# Side-chain choices in a nanobody against a nucleotidyltransferase

The surface this nanobody covers on its target, a nucleotidyltransferase from Pseudomonadota, consists of a short strand and the helices and loops around it. It offers backbone groups for hydrogen bonding, nonpolar side chains for packing and a scattering of charges. Every structure and every binding outcome described here comes from computation, not measurement.

Target sequence: MSHTDNDAPRKLMLFAAGKGTRMAPLTDRMPKPLIKVGRRTLLDRALDLAREGGAETIVVNTHYLGDQIADHLQGREVLISDESEALLETGGGLKKALPLLGDGPVITINPDVVWTGPNPIAGLRAAWDPARMDALLMLIPLHAARGRIGSGDFSLDAEGRILRKGELVYGGAQIIKTERLAEIGAEAFSLNRLWDLMIADSRAFGLIHRGNWCDVGRPDCISKAEEMLYG

Starting nanobody sequence: DVQLVESGGGLVQPGGSLRLSCAASGFTSAINMSGWFRQAPGKEREFIGSIQVSNNNKFYAVSEKGRFTISRDNSKNTLYLQMNSLRPEDTAVYYCAATFGRSAQVYDYWGQGTLVTVSS

Computed backbone of the complex, before any changes:
Amino acid sequence: MSHTDNDAPRKLMLFAAGKGTRMAPLTDRMPKPLIKVGRRTLLDRALDLAREGGAETIVVNTHYLGDQIADHLQGREVLISDESEALLETGGGLKKALPLLGDGPVITINPDVVWTGPNPIAGLRAAWDPARMDALLMLIPLHAARGRIGSGDFSLDAEGRILRKGELVYGGAQIIKTERLAEIGAEAFSLNRLWDLMIADSRAFGLIHRGNWCDVGRPDCISKAEEMLYG
Amino acid sequence: DVQLVESGGGLVQPGGSLRLSCAASGFTSAINMSGWFRQAPGKEREFIGSIQVSNNNKFYAVSEKGRFTISRDNSKNTLYLQMNSLRPEDTAVYYCAATFGRSAQVYDYWGQGTLVTVSS
């Protein structure tokens, strides 16, 4: 029995705790999510994407210059997971935020990318199948991954399962079950550790994004993202 | 069984500060989350923030971050809410809550509330 739209997660974690060191000197005085592409910050773009894609509960974690992020979010209906005492990475941050997110699968989004075309969160929610999947990642072909440096992260098998090694890049948006975070004892860790558990059990899946995408990981990527958005 | 008693409410001028206290008694050793809520007249109760007892992790509604600070004194089983830069819209009954559960937003035990009035 499926209530596809009602059963798809509406709880979202937005990862805003990173230092953004590759964006120096822009991030010397400003947290990376507040960098603008065009007229809008990366953070605001990610929040709008989340709401339009169906998120109802949004948790933003904060660490580096977190007071600036909280000030920027004044008046928005979001919750803060305050990581000011330690940098926890994505896995540790998600685990810490569970009291706000509650039980069950969650959406996660990295704000340091820009998307065009279909909303990736709406796409993930439409394709989510909890009977088959522990995670569903939005993926970008490496040849189309604007601003990306380096090799791809993943490939897909014939049934859409994720394998390590290949020419697909994690786009920074996913749905993921959280109960197995309890198996990881470290305080600080990346989501790669959780993904590895799920990949080993053949329960991590991927979708290929049907629009454009730009990684805003370095200062020169801002103009690439603006060119992608505006021409 | 847990009993919670708030204190420290009152009348304060805009821009002022106030510190609320919540004393817990009874079976306090099993409390996992403690938090503050408020309810303005004619509005639904809203979450302010909470603290996880075992590790001191703190969670806030974004509108309150930076002006309000949650802290706890383990030796007195007392939860505090420090409120700064108060505004008339902060006028509400403030409630302390506690749970043995894992949620920062769902609570089993509630105090009777303390009234805070911010008026010029």

Residues are numbered sequentially along each chain, not by an antibody scheme. The nanobody's variable loops are CDR1, CDR2 and CDR3, and the remainder is its framework.

In the starting model, binder Lys58, Tyr60 and Val62 form backbone-to-backbone hydrogen bonds with target Asp82, Ile80 and Val78, respectively. Binder Lys65 makes salt bridges with target Asp67 and Asp82, while CDR3 lies against target Pro99, Leu100 and Asp103. Each step makes one mutation in the reference, meaning the best design so far, which at first is the starting nanobody.

## Step 1: p.Lys58Ser

Swapping in p.Lys58Ser is predicted to leave the nanobody a weaker binder of the target. In the reference, this CDR2 lysine bonds through its backbone to the backbone of target Asp82. The serine variant cannot be placed on the target with confidence.

Serine has the same backbone groups, so the old contact does not explain the loss. The lysine side chain may help hold this segment in shape, and it is retained.

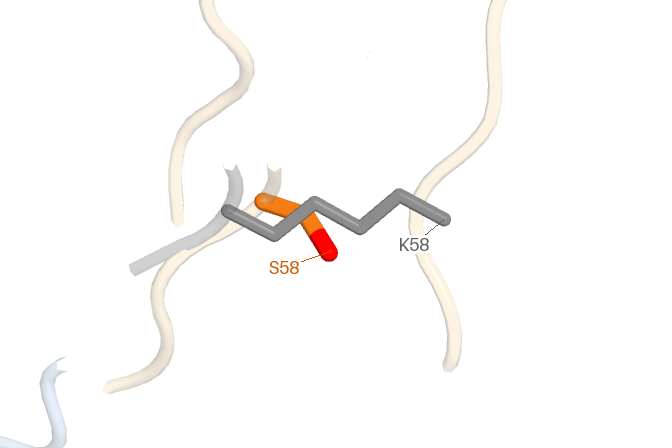
The p.Lys58Ser variant is laid onto the reference pose, with the old side chain gray and the new one orange; target residues, blue in other close-ups, are too distant to be drawn. In every panel, a dashed line is a polar contact in that particular model; the discussion ignores those that don't recur across predictions.

## Step 2: p.Ala104Trp

When p.Ala104Trp is set against the reference, the predicted binding advantage goes to the reference. Binder Ala104, in CDR3, makes a backbone hydrogen bond with target Pro99 and rests against both Pro99 and Leu100. With tryptophan, no reliable binding arrangement emerges.

A hydrogen bond between backbones requires the chains to approach closely. Alanine's methyl group allows that, whereas a bulky indole ring plausibly interferes. Alanine stays.

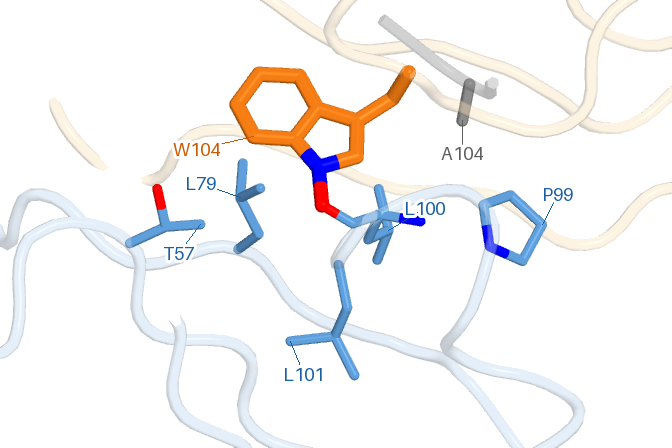
The p.Ala104Trp mutation is shown with target Thr57, Leu79, Pro99, Leu100 and Leu101.

## Step 3: p.Phe59Ile

The p.Phe59Ile variant, built from the reference, is the weaker binder in the prediction. The CDR2 phenylalanine lies against target Ser81, Pro99 and Leu100, spanning the strand and a neighboring helix. The variant's position on the target is uncertain.

Isoleucine is also hydrophobic, but it is shorter and branches next to the backbone. This suggests that the site depends on the reach or flat face of the ring as well as its nonpolar character. The reference is unchanged.

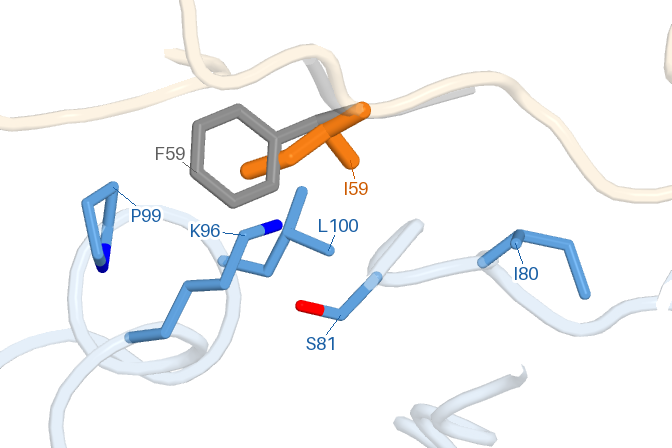
The p.Phe59Ile variant is laid onto the reference pose beside target Ile80, Ser81, Lys96, Pro99 and Leu100.

## Step 4: p.Phe59Glu

According to the model, p.Phe59Glu probably impairs recognition of the target. The ring that contacts target Ser81, Pro99 and Leu100 gives way to a flexible acidic side chain, and no dependable complex results.

Placing a carboxylate against proline and leucine would strip water from it without supplying replacement partners. That cost, together with the missing ring, is a likely explanation. Phenylalanine is kept.

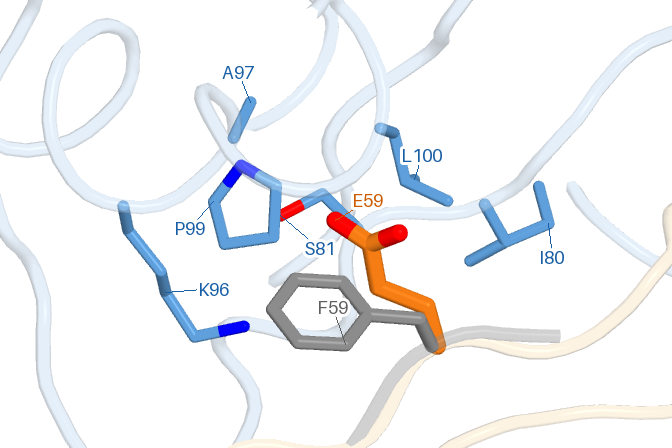
The p.Phe59Glu variant is laid onto the reference pose beside target Ile80, Ser81, Lys96, Ala97, Pro99 and Leu100.

## Step 5: p.Ser103Gly

Introducing p.Ser103Gly is expected to make the nanobody a weaker binder. Binder Ser103, in CDR3, only grazes target Pro99, yet the glycine variant has no well-defined placement.

So slight a contact explains little. Glycine allows the backbone more conformations, and it may loosen the loop just where binder Ala104 bonds to the target. Serine remains.

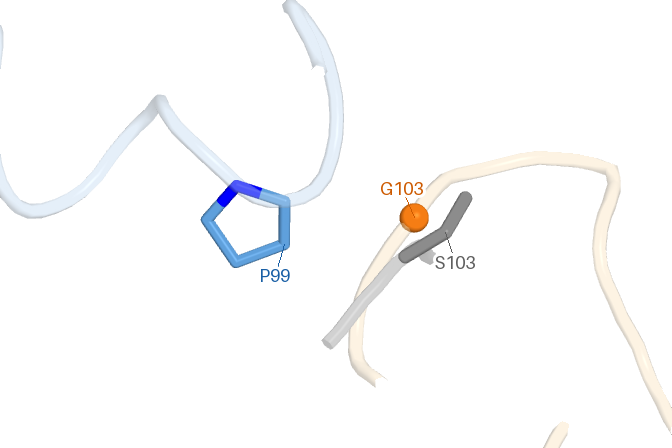
The p.Ser103Gly variant is laid onto the reference pose near target Pro99.

## Step 6: p.Arg102Lys

Between p.Arg102Lys and the reference, the computed binding advantage goes to the variant. The CDR3 arginine forms a salt bridge with target Asp103, whereas the lysine in this model merely brushes target Pro99. Elsewhere, binder Val62 gains packing against target Ala70.

The local contacts alone would not suggest an improvement. Lysine keeps the positive charge in a smaller end group, which may let the whole nanobody settle a little differently, as the new framework contact suggests. This variant becomes the reference.

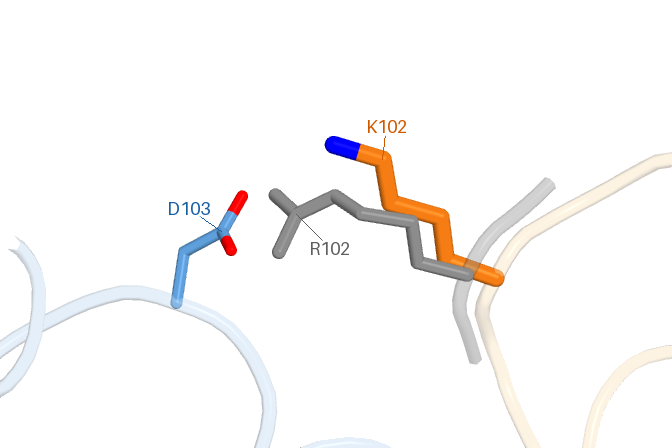
The p.Arg102Lys mutation is shown with target Asp103.

## Step 7: p.Gln105Tyr

Built from the new reference, the p.Gln105Tyr variant is predicted to be by far the weaker binder. Binder Gln105, in CDR3, hydrogen-bonds to the backbone of target Leu100 in the starting design and packs against that residue in the current reference. The tyrosine variant yields no trustworthy pose.

Glutamine can bend to fit beside the leucine, while a large, rigid ring may be unable to. The mutation is not carried forward.

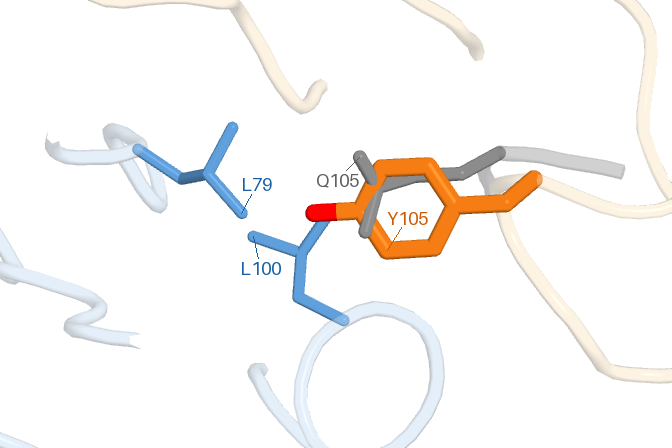
The p.Gln105Tyr mutation is shown with target Leu79 and Leu100.

## Step 8: p.Asn57Val

The model indicates that p.Asn57Val probably impairs recognition severely. Binder Asn57, in CDR2, sits against target Lys96. With valine in its place, the arrangement of the complex becomes uncertain.

The two residues are similar in size, so bulk is an unlikely cause. A small polar amide may suit the surroundings of a lysine better than a branched hydrocarbon does, or asparagine may support the local backbone shape. Asparagine stays.

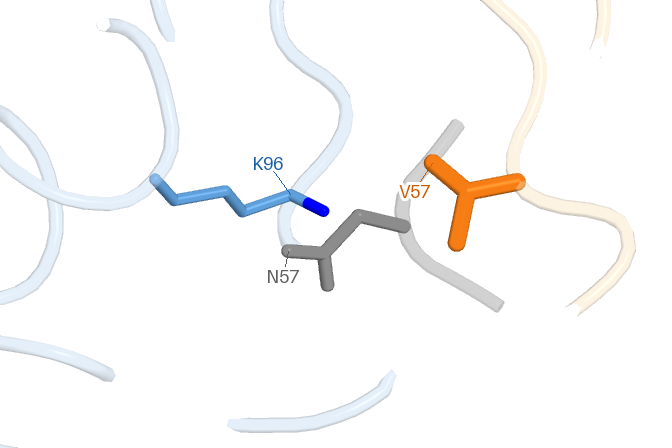
The p.Asn57Val mutation is shown with target Lys96.

## Step 9: p.Met33Phe

Swapping in p.Met33Phe is predicted to leave the nanobody a stronger binder. The CDR1 methionine makes no consistent contact with the target, but phenylalanine packs against target Pro99. Meanwhile, binder Ala104 loses its packing against target Leu100.

Aromatic faces pair well with proline rings, and this added contact plausibly outweighs the one lost. The variant becomes the reference, now carrying Phe33 and Lys102.

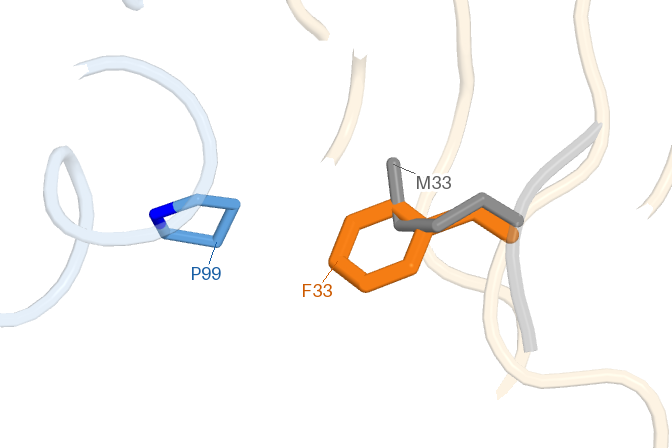
The p.Met33Phe mutation is shown with target Pro99.

## Step 10: p.Phe59Ser

Comparing p.Phe59Ser with the reference gives the reference a large advantage in predicted binding. Binder Phe59 still covers target Ser81, Pro99 and Leu100, and the serine variant cannot be positioned reliably.

Serine is probably too small and polar to fill that space. Nonpolar, acidic and small polar replacements all fare worse here, which points to the ring itself as the useful feature. Phenylalanine is again retained.

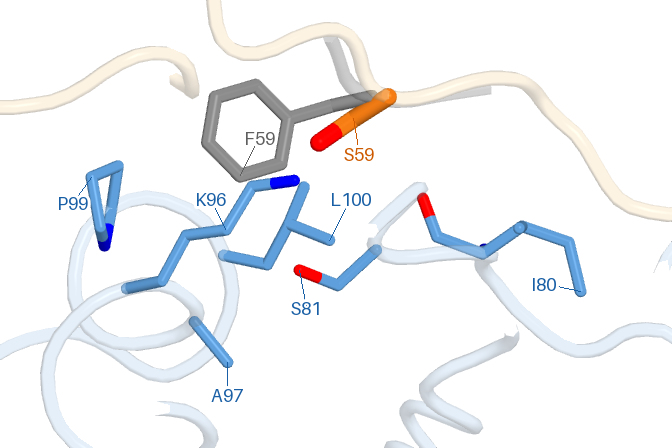
The p.Phe59Ser variant is laid onto the reference pose beside target Ile80, Ser81, Lys96, Ala97, Pro99 and Leu100.

## Step 11: p.Gln52Ser

The p.Gln52Ser variant is computed to be a weaker binder than the reference from which it is built. Binder Gln52, in CDR2, makes glancing contact with target Pro99, while the shorter serine has no lasting contact with the target.

The contact lost is small and may not be the whole cause. Glutamine could also support neighboring binder side chains around the proline. It is kept.

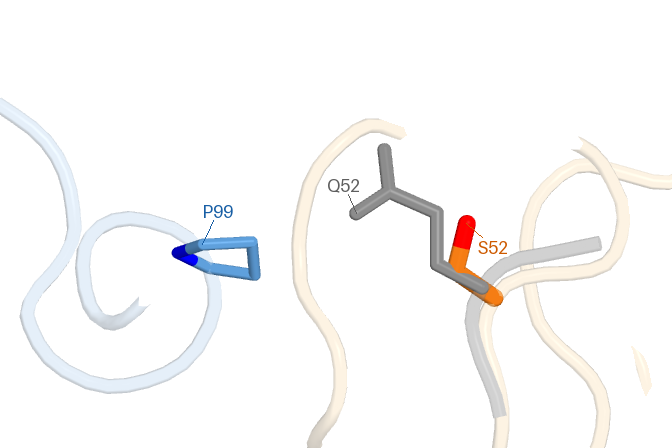
The p.Gln52Ser mutation is shown with target Pro99.

## Step 12: p.Asn57Glu

By the model's estimate, p.Asn57Glu probably weakens recognition greatly. The asparagine lies against target Lys96, so an acidic replacement might seem to offer a salt bridge, but no credible pose supports one.

Opposite charges help most when their geometry fits. Glutamate is longer than asparagine and has different backbone preferences, either of which could disturb this part of CDR2. The reference stands.

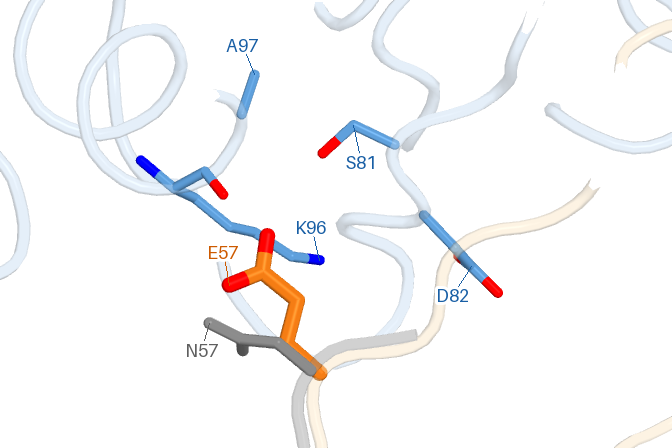
The p.Asn57Glu variant is laid onto the reference pose beside target Ser81, Asp82, Lys96 and Ala97.

## Step 13: p.Asn57Tyr

Introducing p.Asn57Tyr is expected to leave the nanobody a much weaker binder. A large aromatic side chain replaces the compact amide beside target Lys96, and the variant finds no convincing placement.

Valine, glutamate and tyrosine differ widely in chemistry, yet each brings a large predicted loss. The simplest inference is that this position depends on asparagine's particular combination of size, polarity and backbone geometry, and it remains in place.

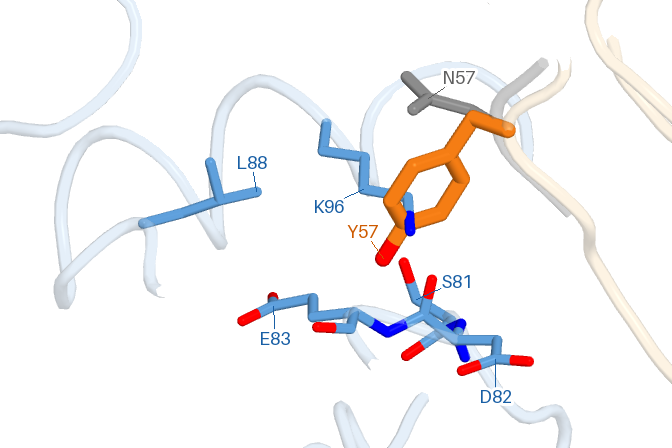
The p.Asn57Tyr variant is laid onto the reference pose beside target Ser81, Asp82, Glu83, Leu88 and Lys96.

## Step 14: p.Gln105Leu

With p.Gln105Leu set against the reference, the predicted binding advantage goes to the variant. Both the old and the new CDR3 residue pack against target Leu100, so the partner is unchanged.

The likely difference is the quality of that contact. Leucine presents hydrocarbon to hydrocarbon while staying close to glutamine's size, without the rigid bulk of the tyrosine in step 7. Leu105 joins Phe33 and Lys102 in the reference.

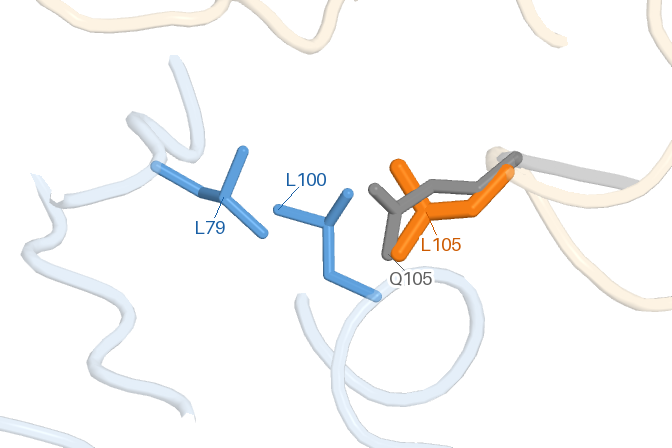
The p.Gln105Leu mutation is shown with target Leu79 and Leu100.

## Step 15: p.Ser103Arg

Built from that reference, the p.Ser103Arg variant is modelled as the weaker binder. Binder Ser103 lightly touches target Pro99, whereas arginine lies against target Gly102.

The new contact does not account for the decline. Ordering a long, charged side chain may cost more than this packing returns. Since glycine also fares worse, serine may offer a useful balance of small size and backbone restraint. It is retained.

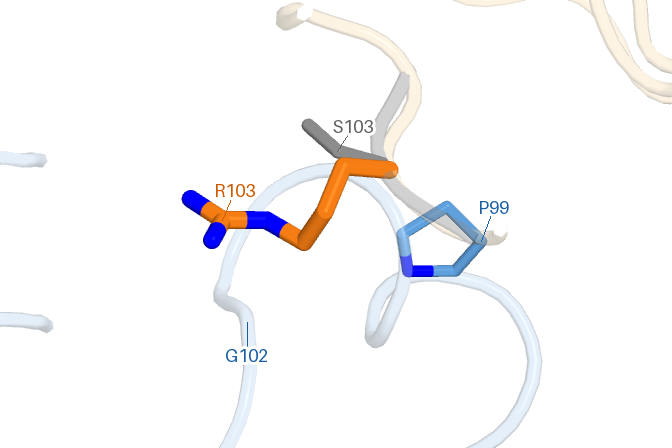
The p.Ser103Arg mutation is shown with target Pro99 and Gly102.

## The resulting design

The best design is the variant from step 14, which combines p.Met33Phe, p.Arg102Lys and p.Gln105Leu. Its predicted binding is far better than that of the starting nanobody, and its interface is modelled with moderate confidence.

Final nanobody sequence: DVQLVESGGGLVQPGGSLRLSCAASGFTSAINFSGWFRQAPGKEREFIGSIQVSNNNKFYAVSEKGRFTISRDNSKNTLYLQMNSLRPEDTAVYYCAATFGKSALVYDYWGQGTLVTVSS

In this model, binder Lys102 forms a salt bridge with target Asp103, so the absence of that contact in step 6 is not a fixed property of lysine. Binder Tyr60 also packs against target Asp82.

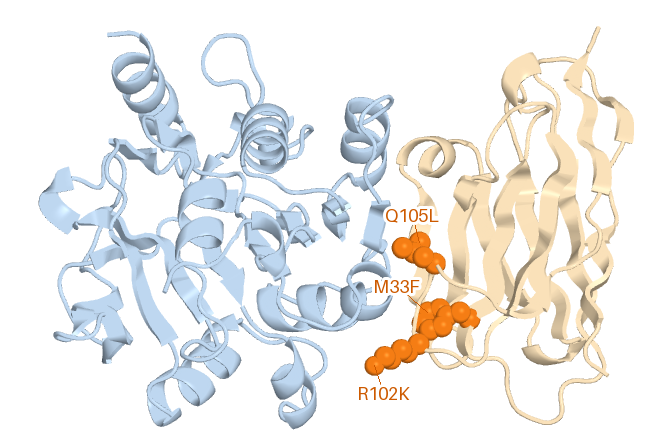
The whole final complex is shown with the target pale blue, the binder pale orange and the side chains that differ from the start as orange spheres.

## What this target wants from a binder

The predictions favor a binder that pairs its backbone with the target strand through positions 58, 60 and 62. Around this pairing, binder Phe47 covers target Leu79, binder Val62 nestles among target Ala70, Leu73, Val78 and Ile80, and binder Lys65 meets target Asp67 and Asp82. These framework residues are not varied, so their roles rest on the modelled contacts alone.

At target Pro99 and Leu100, the predictions favor well-fitted nonpolar side chains: phenylalanine at binder positions 33 and 59, a small alanine at 104 and leucine at 105. Among the binder's polar positions, they favor asparagine at 57 beside target Lys96, lysine over arginine at 102 near target Asp103, and keeping Gln52, Lys58 and Ser103.

They disfavor removing the ring at binder position 59, adding large aromatics at 104 or 105, shortening 52 or 58 to serine, and placing glycine or arginine at 103. Valine, glutamate and tyrosine at binder position 57 are all strongly disfavored.